# Shaping a minibinder against a protein-tyrosine-phosphatase

The target is a protein-tyrosine-phosphatase from Gammaproteobacteria.

Target sequence: MSVKKILFICMGNICRSPSAEAVFTQLLKSKGEDQFYYVDSAGTLSYHAGSKPDRRSMLAAAKRGLNMSHLRARQVVSEDYEKFDWLVVMDEDNRDNLIKMFPAQQQDKVVSMMRFAKDSSYDEVPDPYYGKGDGFELVLDLLEQACNGLYEFLTENKVTPL

Starting binder: ENADFKGMSEEEVEEVILKFLKELKSEEMIKKFKGAKNDDGVMNVAAKEFAKRYGIEGDEPLDIYLFVMTYKVMKKNGLFEEFLKEIKKLD

Folding the sequences together gives this model.
């Protein structure tokens, strides 16, 4: 079977997208299917390139058994459109920035993370620094729901030869 | 929050940031943005100058809360487009 290649994208690649990478990778491992996927994350801005994920995202993830300490931020490059099957964005700002950065690329590869979250009242994965309370836990809750739906989407499109 | 803006509401932080960004657009300060060609370039310079102004020592990066708030203020107020327009005048 061919390897499915998924790139998660947010603004800085230090909170939402590395958390999505970790959540989805753990889901795949729990199903014994991680060998059939290549999973990565990136940001629309370069400011944090080379940095570890935010400490608070790492702490919230660690409480759920997710290790993000080896991840390093990077900016999305045009070649990512050729390499990855799906570019999964956290919010509309991410999509708008990709279109502006890469107007010649195939934007139909870009899909919203929350489209895979059935029955969620959230249309986007919010930046954890906005709003009240513990936005880092909310982000992980939303990503766990959406990653389950993403997995179903990816497996429903398989062609099974017999 | 871990910023120099301890005790300020989100709205108060946004107001300080907006005031600072308008200062950066001045004839004197806009020269610091020479060569920035897109939103990412504008954001990199703005974040660096904000870190310098508000007591973040050396070349240490701007705290992520303040970085995100700066981006939000920039986007909300159409400042990326205004900066890029002003930068073009330096050519």
């Amino acid at each position: 079977m061919s390897v499915k290649k998924i790139l998660f994208i947010c603004m800085g690649n230090i909170c939402r997208s590395p958390s999505a990478e970790a959540v989805f990778t753990q889901l795949l491992k729990s199903k014994g299917e991680d060998q059939f996927y290549y999973v990565d994350s990136a940001g629309t801005l370069s400011y944090h390139a080379g940095s570890k994920p935010d400490r608070r995202s790492m702490l919230a993830a660690a409480k759920r058994g997710l290790n993000m300490s080896h991840l390093r931020a990077r900016q999305v490059v045009s070649e990512d459109y050729e390499k990855f099957d799906w570019l999964v964005v956290m919010d509309e700002d991410n999509r708008d920035n990709l279109i502006k950065m890469f107007p010649a690329q195939q934007q139909d590869k870009v899909v919203s993370m929350m489209r895979f979250a059935k029955d969620s009242s959230y249309d986007e994965v919010p930046d954890p620094y906005y709003g009240k309370g513990d936005g880092f836990e909310l982000v992980l809750d939303l990503l766990e729901q959406a990653c389950n739906g993403l997995y179903e989407f990816l497996t429903e499109n398989k062609v099974t030869p017999l | 929050e871990n910023a120099d803006f301890k005790g300020m509401s989100e709205e108060e932080v946004e107001e300080v940031i907006l005031k600072f960004l308008k200062e950066l657009k001045s004839e004197e300060m806009i020269k610091k943005f020479k060569g920035a060609k897109n939103d990412d370039g504008v954001m990199n310079v703005a974040a660096k100058e904000f870190a310098k102004r508000y007591g973040i020592e050396g070349d240490e990066p701007l705290d992520i809360y303040l970085f995100v708030m700066t981006y939000k203020v920039m986007k909300k107020n159409g400042l990326f487009e205004e900066f890029l327009k002003e930068i073009k005048k330096l050519d």

All structures and effects on binding described here are computed predictions, not measurements.

## Binder helices 4 and 5

Q: What does the swap P61E, in binder helix 4, do to the starting design?

A: Predicted affinity falls sharply. Binder P61 rests against target Y47, and with glutamate there the binder cannot be placed reliably. A flexible, charged side chain may replace that ring contact poorly in this setting. The start remains the reference, the best design so far.

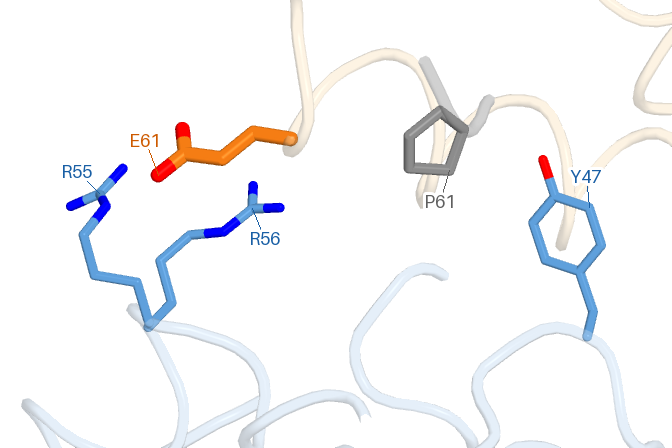
P61E is overlaid on the reference pose, with the old side chain gray, the new one orange, and target Y47, R55 and R56 blue. In every panel, a dashed line is a polar contact in that particular model; a bond that most other predictions lack is treated as absent in the text.

Q: How does E81W, in helix 5, fare?

A: The modelled interaction gets much weaker. Binder E81 only grazes target K100, but tryptophan may sacrifice a useful charge attraction while adding awkward bulk.

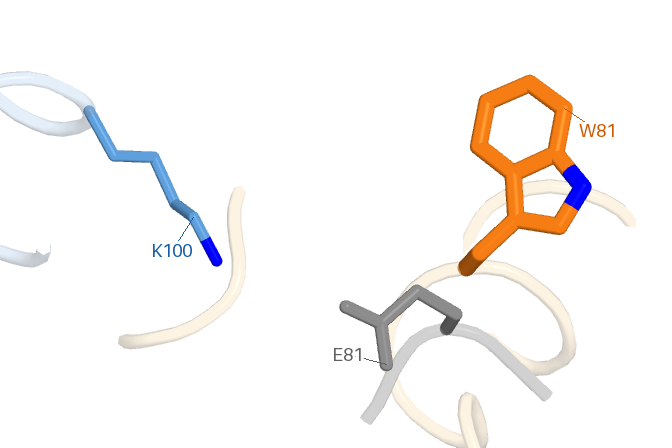
E81W is shown beside target K100.

## Binder helices 3 and 4

Q: What if D39E in helix 3 joins I64A, V68M and Y71F in helix 4?

A: Predicted binding is reduced. In the reference, binder D39 pairs with target K100, I64 and V68 lie against target Y129, and Y71 hydrogen-bonds to target D93 and N97. Alanine offers less packing surface and phenylalanine lacks the hydroxyl, but no swap can be singled out.

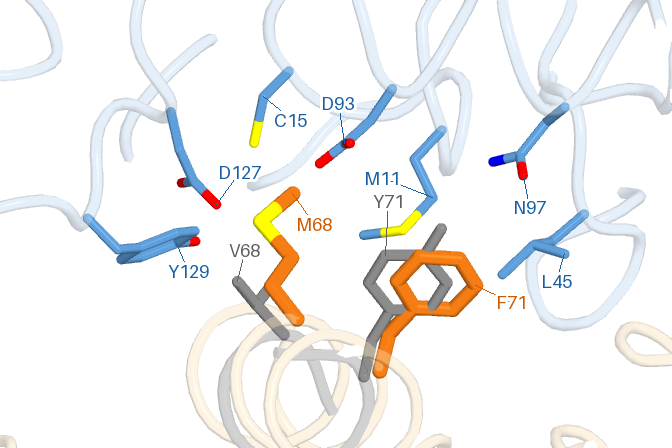
Y71F and V68M appear among target M11, L45, D93, N97, D127 and Y129.

Q: How does a candidate with N44D, Y65W, F67Q and E81D compare?

A: Its modelled interface deteriorates badly, leaving no dependable pose. Binder F67 ordinarily nestles among target M11, L45, Y47 and H48, a largely nonpolar patch that glutamine probably suits poorly. The swaps also alter the residues meeting target S46, Y129 and K100, so the cause may be shared.

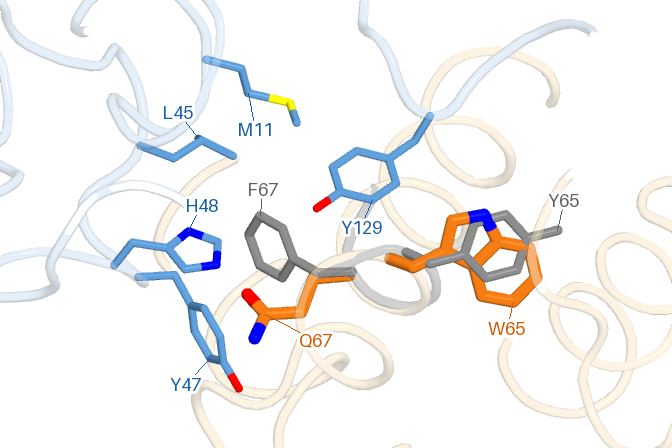
F67Q and Y65W are overlaid on the reference pose near target M11, L45, Y47, H48 and Y129.

Q: What comes of pairing D39P and N44E in helix 3?

A: Predicted affinity drops steeply. Proline cannot keep binder D39's salt bridge to target K100 and may distort the helix. Glutamate adds length and charge where binder N44 hydrogen-bonds to target S46. Either could be responsible.

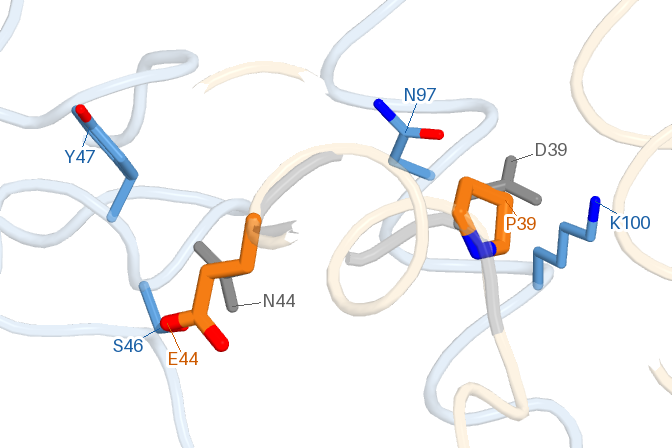
N44E and D39P are set on the reference pose beside target S46, Y47, N97 and K100.

Q: And D39E and N44T, together with the loop swaps N2E and G7K?

A: This candidate is expected to be a weaker binder. The loop positions have no lasting target contact in the reference. The helix swaps preserve charge or polarity but change reach, which may matter for meeting target K100 and S46.

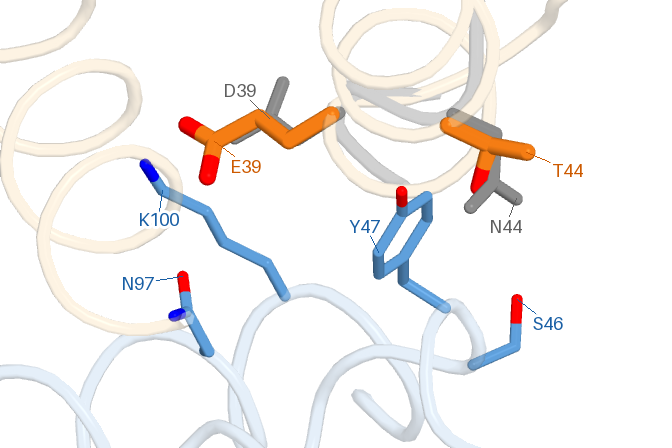
D39E and N44T are drawn with target S46, Y47, N97 and K100.

Q: What does N44F do alone?

A: Predicted binding is greatly reduced. Phenylalanine's side chain cannot hydrogen-bond to target S46. Every candidate replacing binder N44 has lost ground, suggesting that asparagine's size and polarity suit this spot.

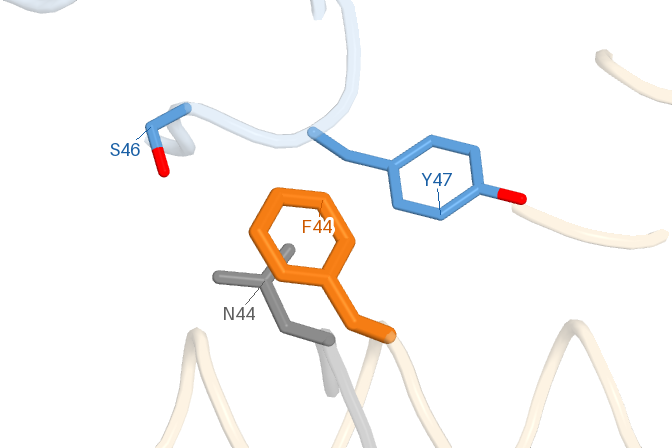
N44F appears next to target S46 and Y47.

Q: Where does L62R, in helix 4, lead?

A: The modelled interaction becomes far weaker. Binder L62 hydrogen-bonds to target Y47 through its backbone, which arginine also has, so that contact does not explain the loss. The start is still the reference.

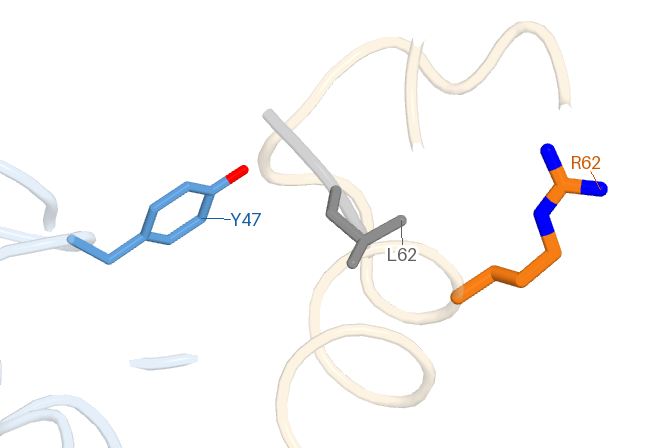
L62R is overlaid on the reference pose by target Y47.

## In and around the binding face

Q: What happens with E28K in a loop and G41Q in helix 3?

A: Predicted affinity rises, and this candidate becomes the reference. Neither position touches the target steadily, before or after. Elsewhere, binder E10 gains a hydrogen bond to the backbone of target G131, and binder I64 now meets target D54. Replacing glycine might steady helix 3, although neither swap is tested alone.

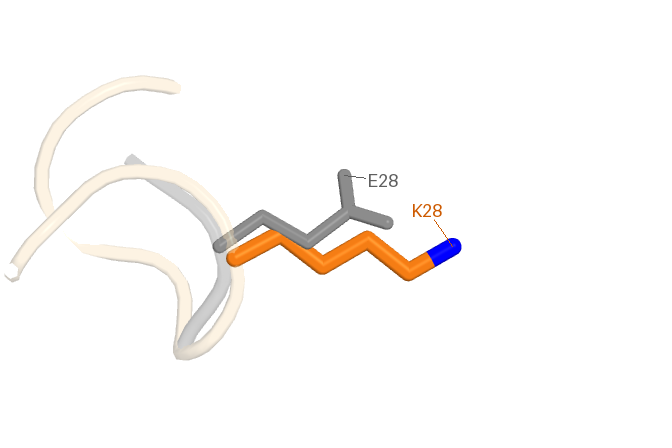
E28K is shown with no target residue near enough to draw.

Q: How do A47L, P61I, Y65S and F67N fare together?

A: The modelled interface deteriorates severely, and its geometry becomes uncertain. Small polar groups replace the binder rings that lay against target Y129 and the patch around target L45. Lost aromatic packing is a plausible cause, though the swaps at binder 47 and 61, beside target Y47, may contribute.

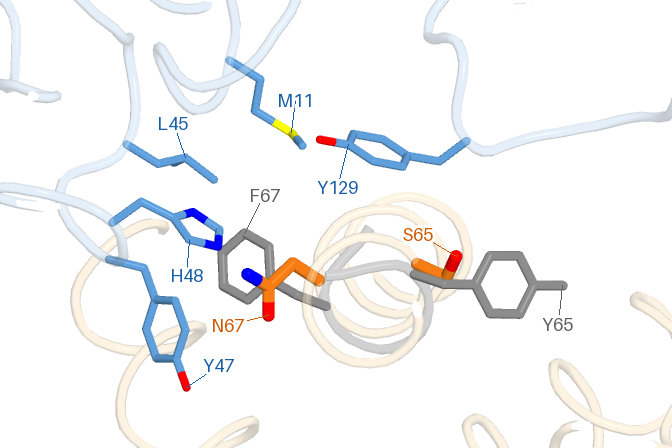
F67N and Y65S are placed on the reference pose with target M11, L45, Y47, H48 and Y129.

Q: What about A47F alone, in helix 3?

A: Predicted binding is improved, and the swap is carried forward. Like alanine, binder F47 sits against target Y47, but its ring probably covers more of it. Binder E81 gains a salt bridge to target K100. Meanwhile, binder P61 and L62 lose their contacts with target Y47, as does binder Y65 with target Y129, so those appear dispensable here.

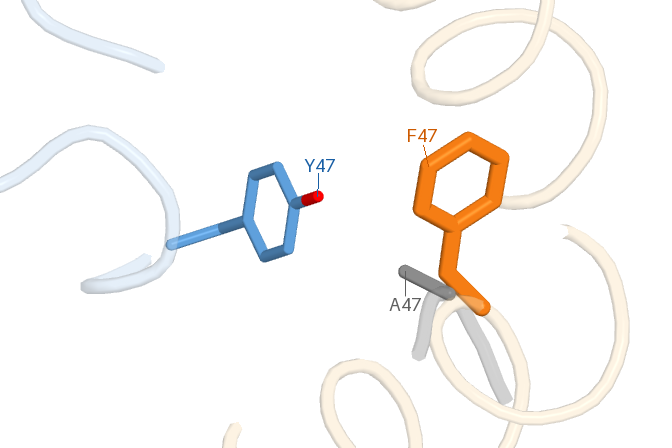
The binder's A47F is drawn beside target Y47.

Q: What follows from D40F in helix 3 with E81D in helix 5?

A: A much weaker binder is expected. Binder D40 hydrogen-bonds to target Q75 and S46, including the serine's backbone, and a phenyl ring cannot do that job. The shorter aspartate at binder 81 may also struggle to reach target K100.

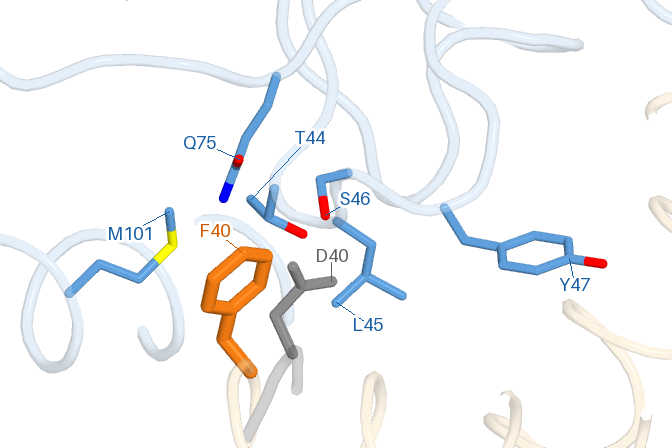
D40F is shown with nearby target residues, including L45, S46, Y47 and Q75.

Q: How does helix 4 respond to E60A and F67R?

A: Predicted affinity falls a long way. Binder E60 has no steady partner on the target, whereas F67 lies against target L45, Y47 and H48. Placing a charge in that patch seems the likelier problem, but there is no trustworthy pose to check.

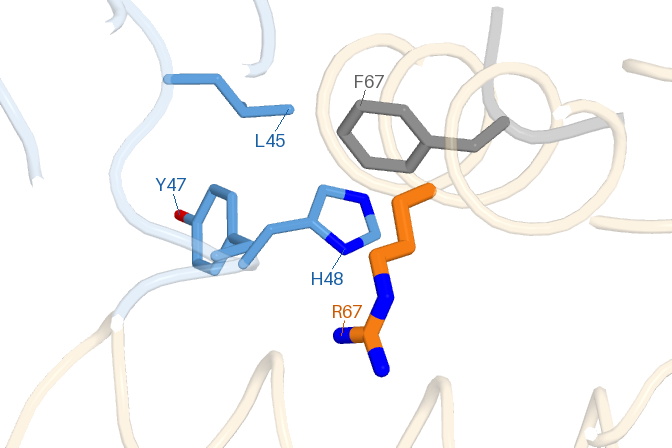
F67R appears with target L45, Y47 and H48.

Q: What is the effect of E15K in helix 1 with M43Q in helix 3?

A: The modelled interaction weakens greatly. Binder E15 makes no persistent contact and M43 only brushes target L45, so the contacts offer little explanation.

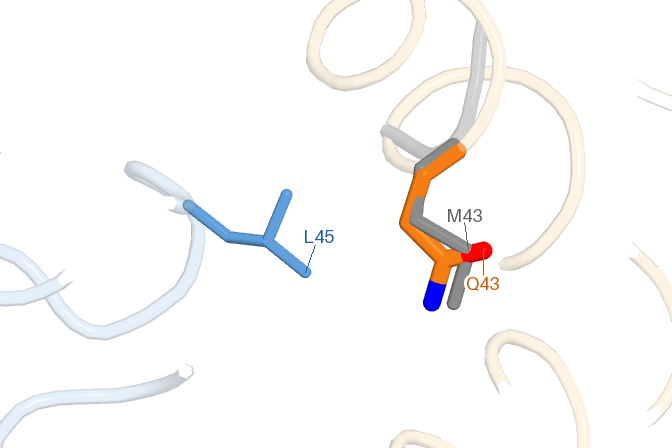
M43Q is overlaid on the reference pose near target L45.

## Helix 4 and the target's loops

Q: What does V68T change?

A: The modelled interface improves, giving a new reference. Threonine resembles valine in shape and touches the same target residues, M11, Y129 and Y130. Its hydroxyl may suit the partly polar surroundings, but no new contact accounts for the gain.

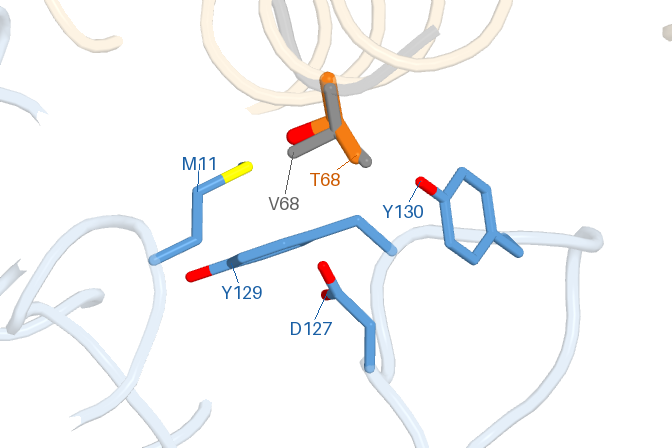
V68T is drawn among target M11, D127, Y129 and Y130.

Q: What happens when E15K, P61E, D63H and F67W are combined?

A: Predicted affinity rises, and all four swaps enter the reference. Binder E61 forms a salt bridge with target R56, which proline only skimmed. Binder H63 packs against and hydrogen-bonds to target Y47, which aspartate hardly reached. Binder W67 keeps phenylalanine's contacts with target M11, L45 and Y47 and extends to G12 and H48. Binder K48 also settles against target Y47.

The credit cannot be divided. P61E alone was strongly unfavorable in the starting design, so its effect seems to depend on the surrounding sequence.

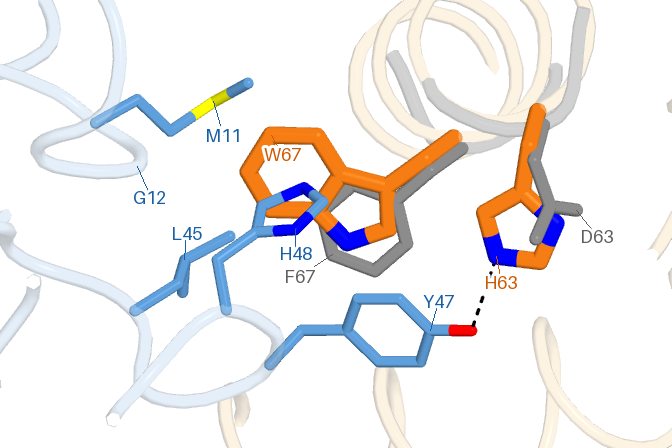
F67W and D63H are shown with target M11, G12, L45, Y47 and H48.

Q: How does a candidate with W67Q and T68V compare?

A: Predicted binding is sharply reduced, and the reference stands. Glutamine removes the broad ring lying against target M11, G12, L45, Y47 and H48, while valine undoes the favorable swap beside target Y130. Both may contribute.

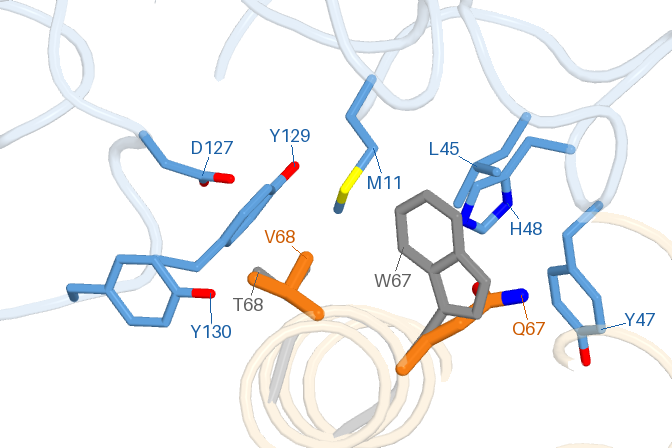
W67Q and T68V are overlaid on the reference pose near target M11, L45, Y47, H48, Y129 and Y130.

## What the target wants

The best design carries E15K, E28K, G41Q, A47F, P61E, D63H, F67W and V68T, and is expected to be a far stronger binder than the start.

Final binder: ENADFKGMSEEEVEKVILKFLKELKSEKMIKKFKGAKNDDQVMNVAFKEFAKRYGIEGDEELHIYLWTMTYKVMKKNGLFEEFLKEIKKLD

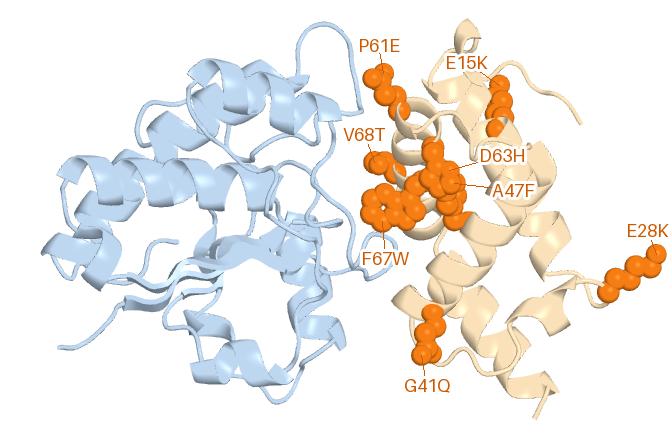
The final complex shows the target in pale blue and the binder in pale orange, with changed side chains as orange spheres.

The predictions favor a large aromatic side chain at binder 67, against target M11 and L45. They favor surrounding target Y47 with binder F47, K48 and H63. Along helix 4, binder I64 and Y65 cover target Y129, while T68, M69 and K72 meet target Y130, with threonine preferred to valine at 68.

Around this packing, the favored design has closely matched polar groups. Binder D40 and N44 hydrogen-bond to target S46, and binder Y71 to target D93 and N97. Salt bridges join binder D39 and E81 to target K100, binder E61 to target R56, and binder K75 to target D93.

The predictions disfavor the single swaps N44F, L62R and E81W, and P61E without the other changes. They also disfavor candidates that replace binder D39 or D40, or put glutamine, asparagine or arginine at 67, although that evidence comes only from combined swaps.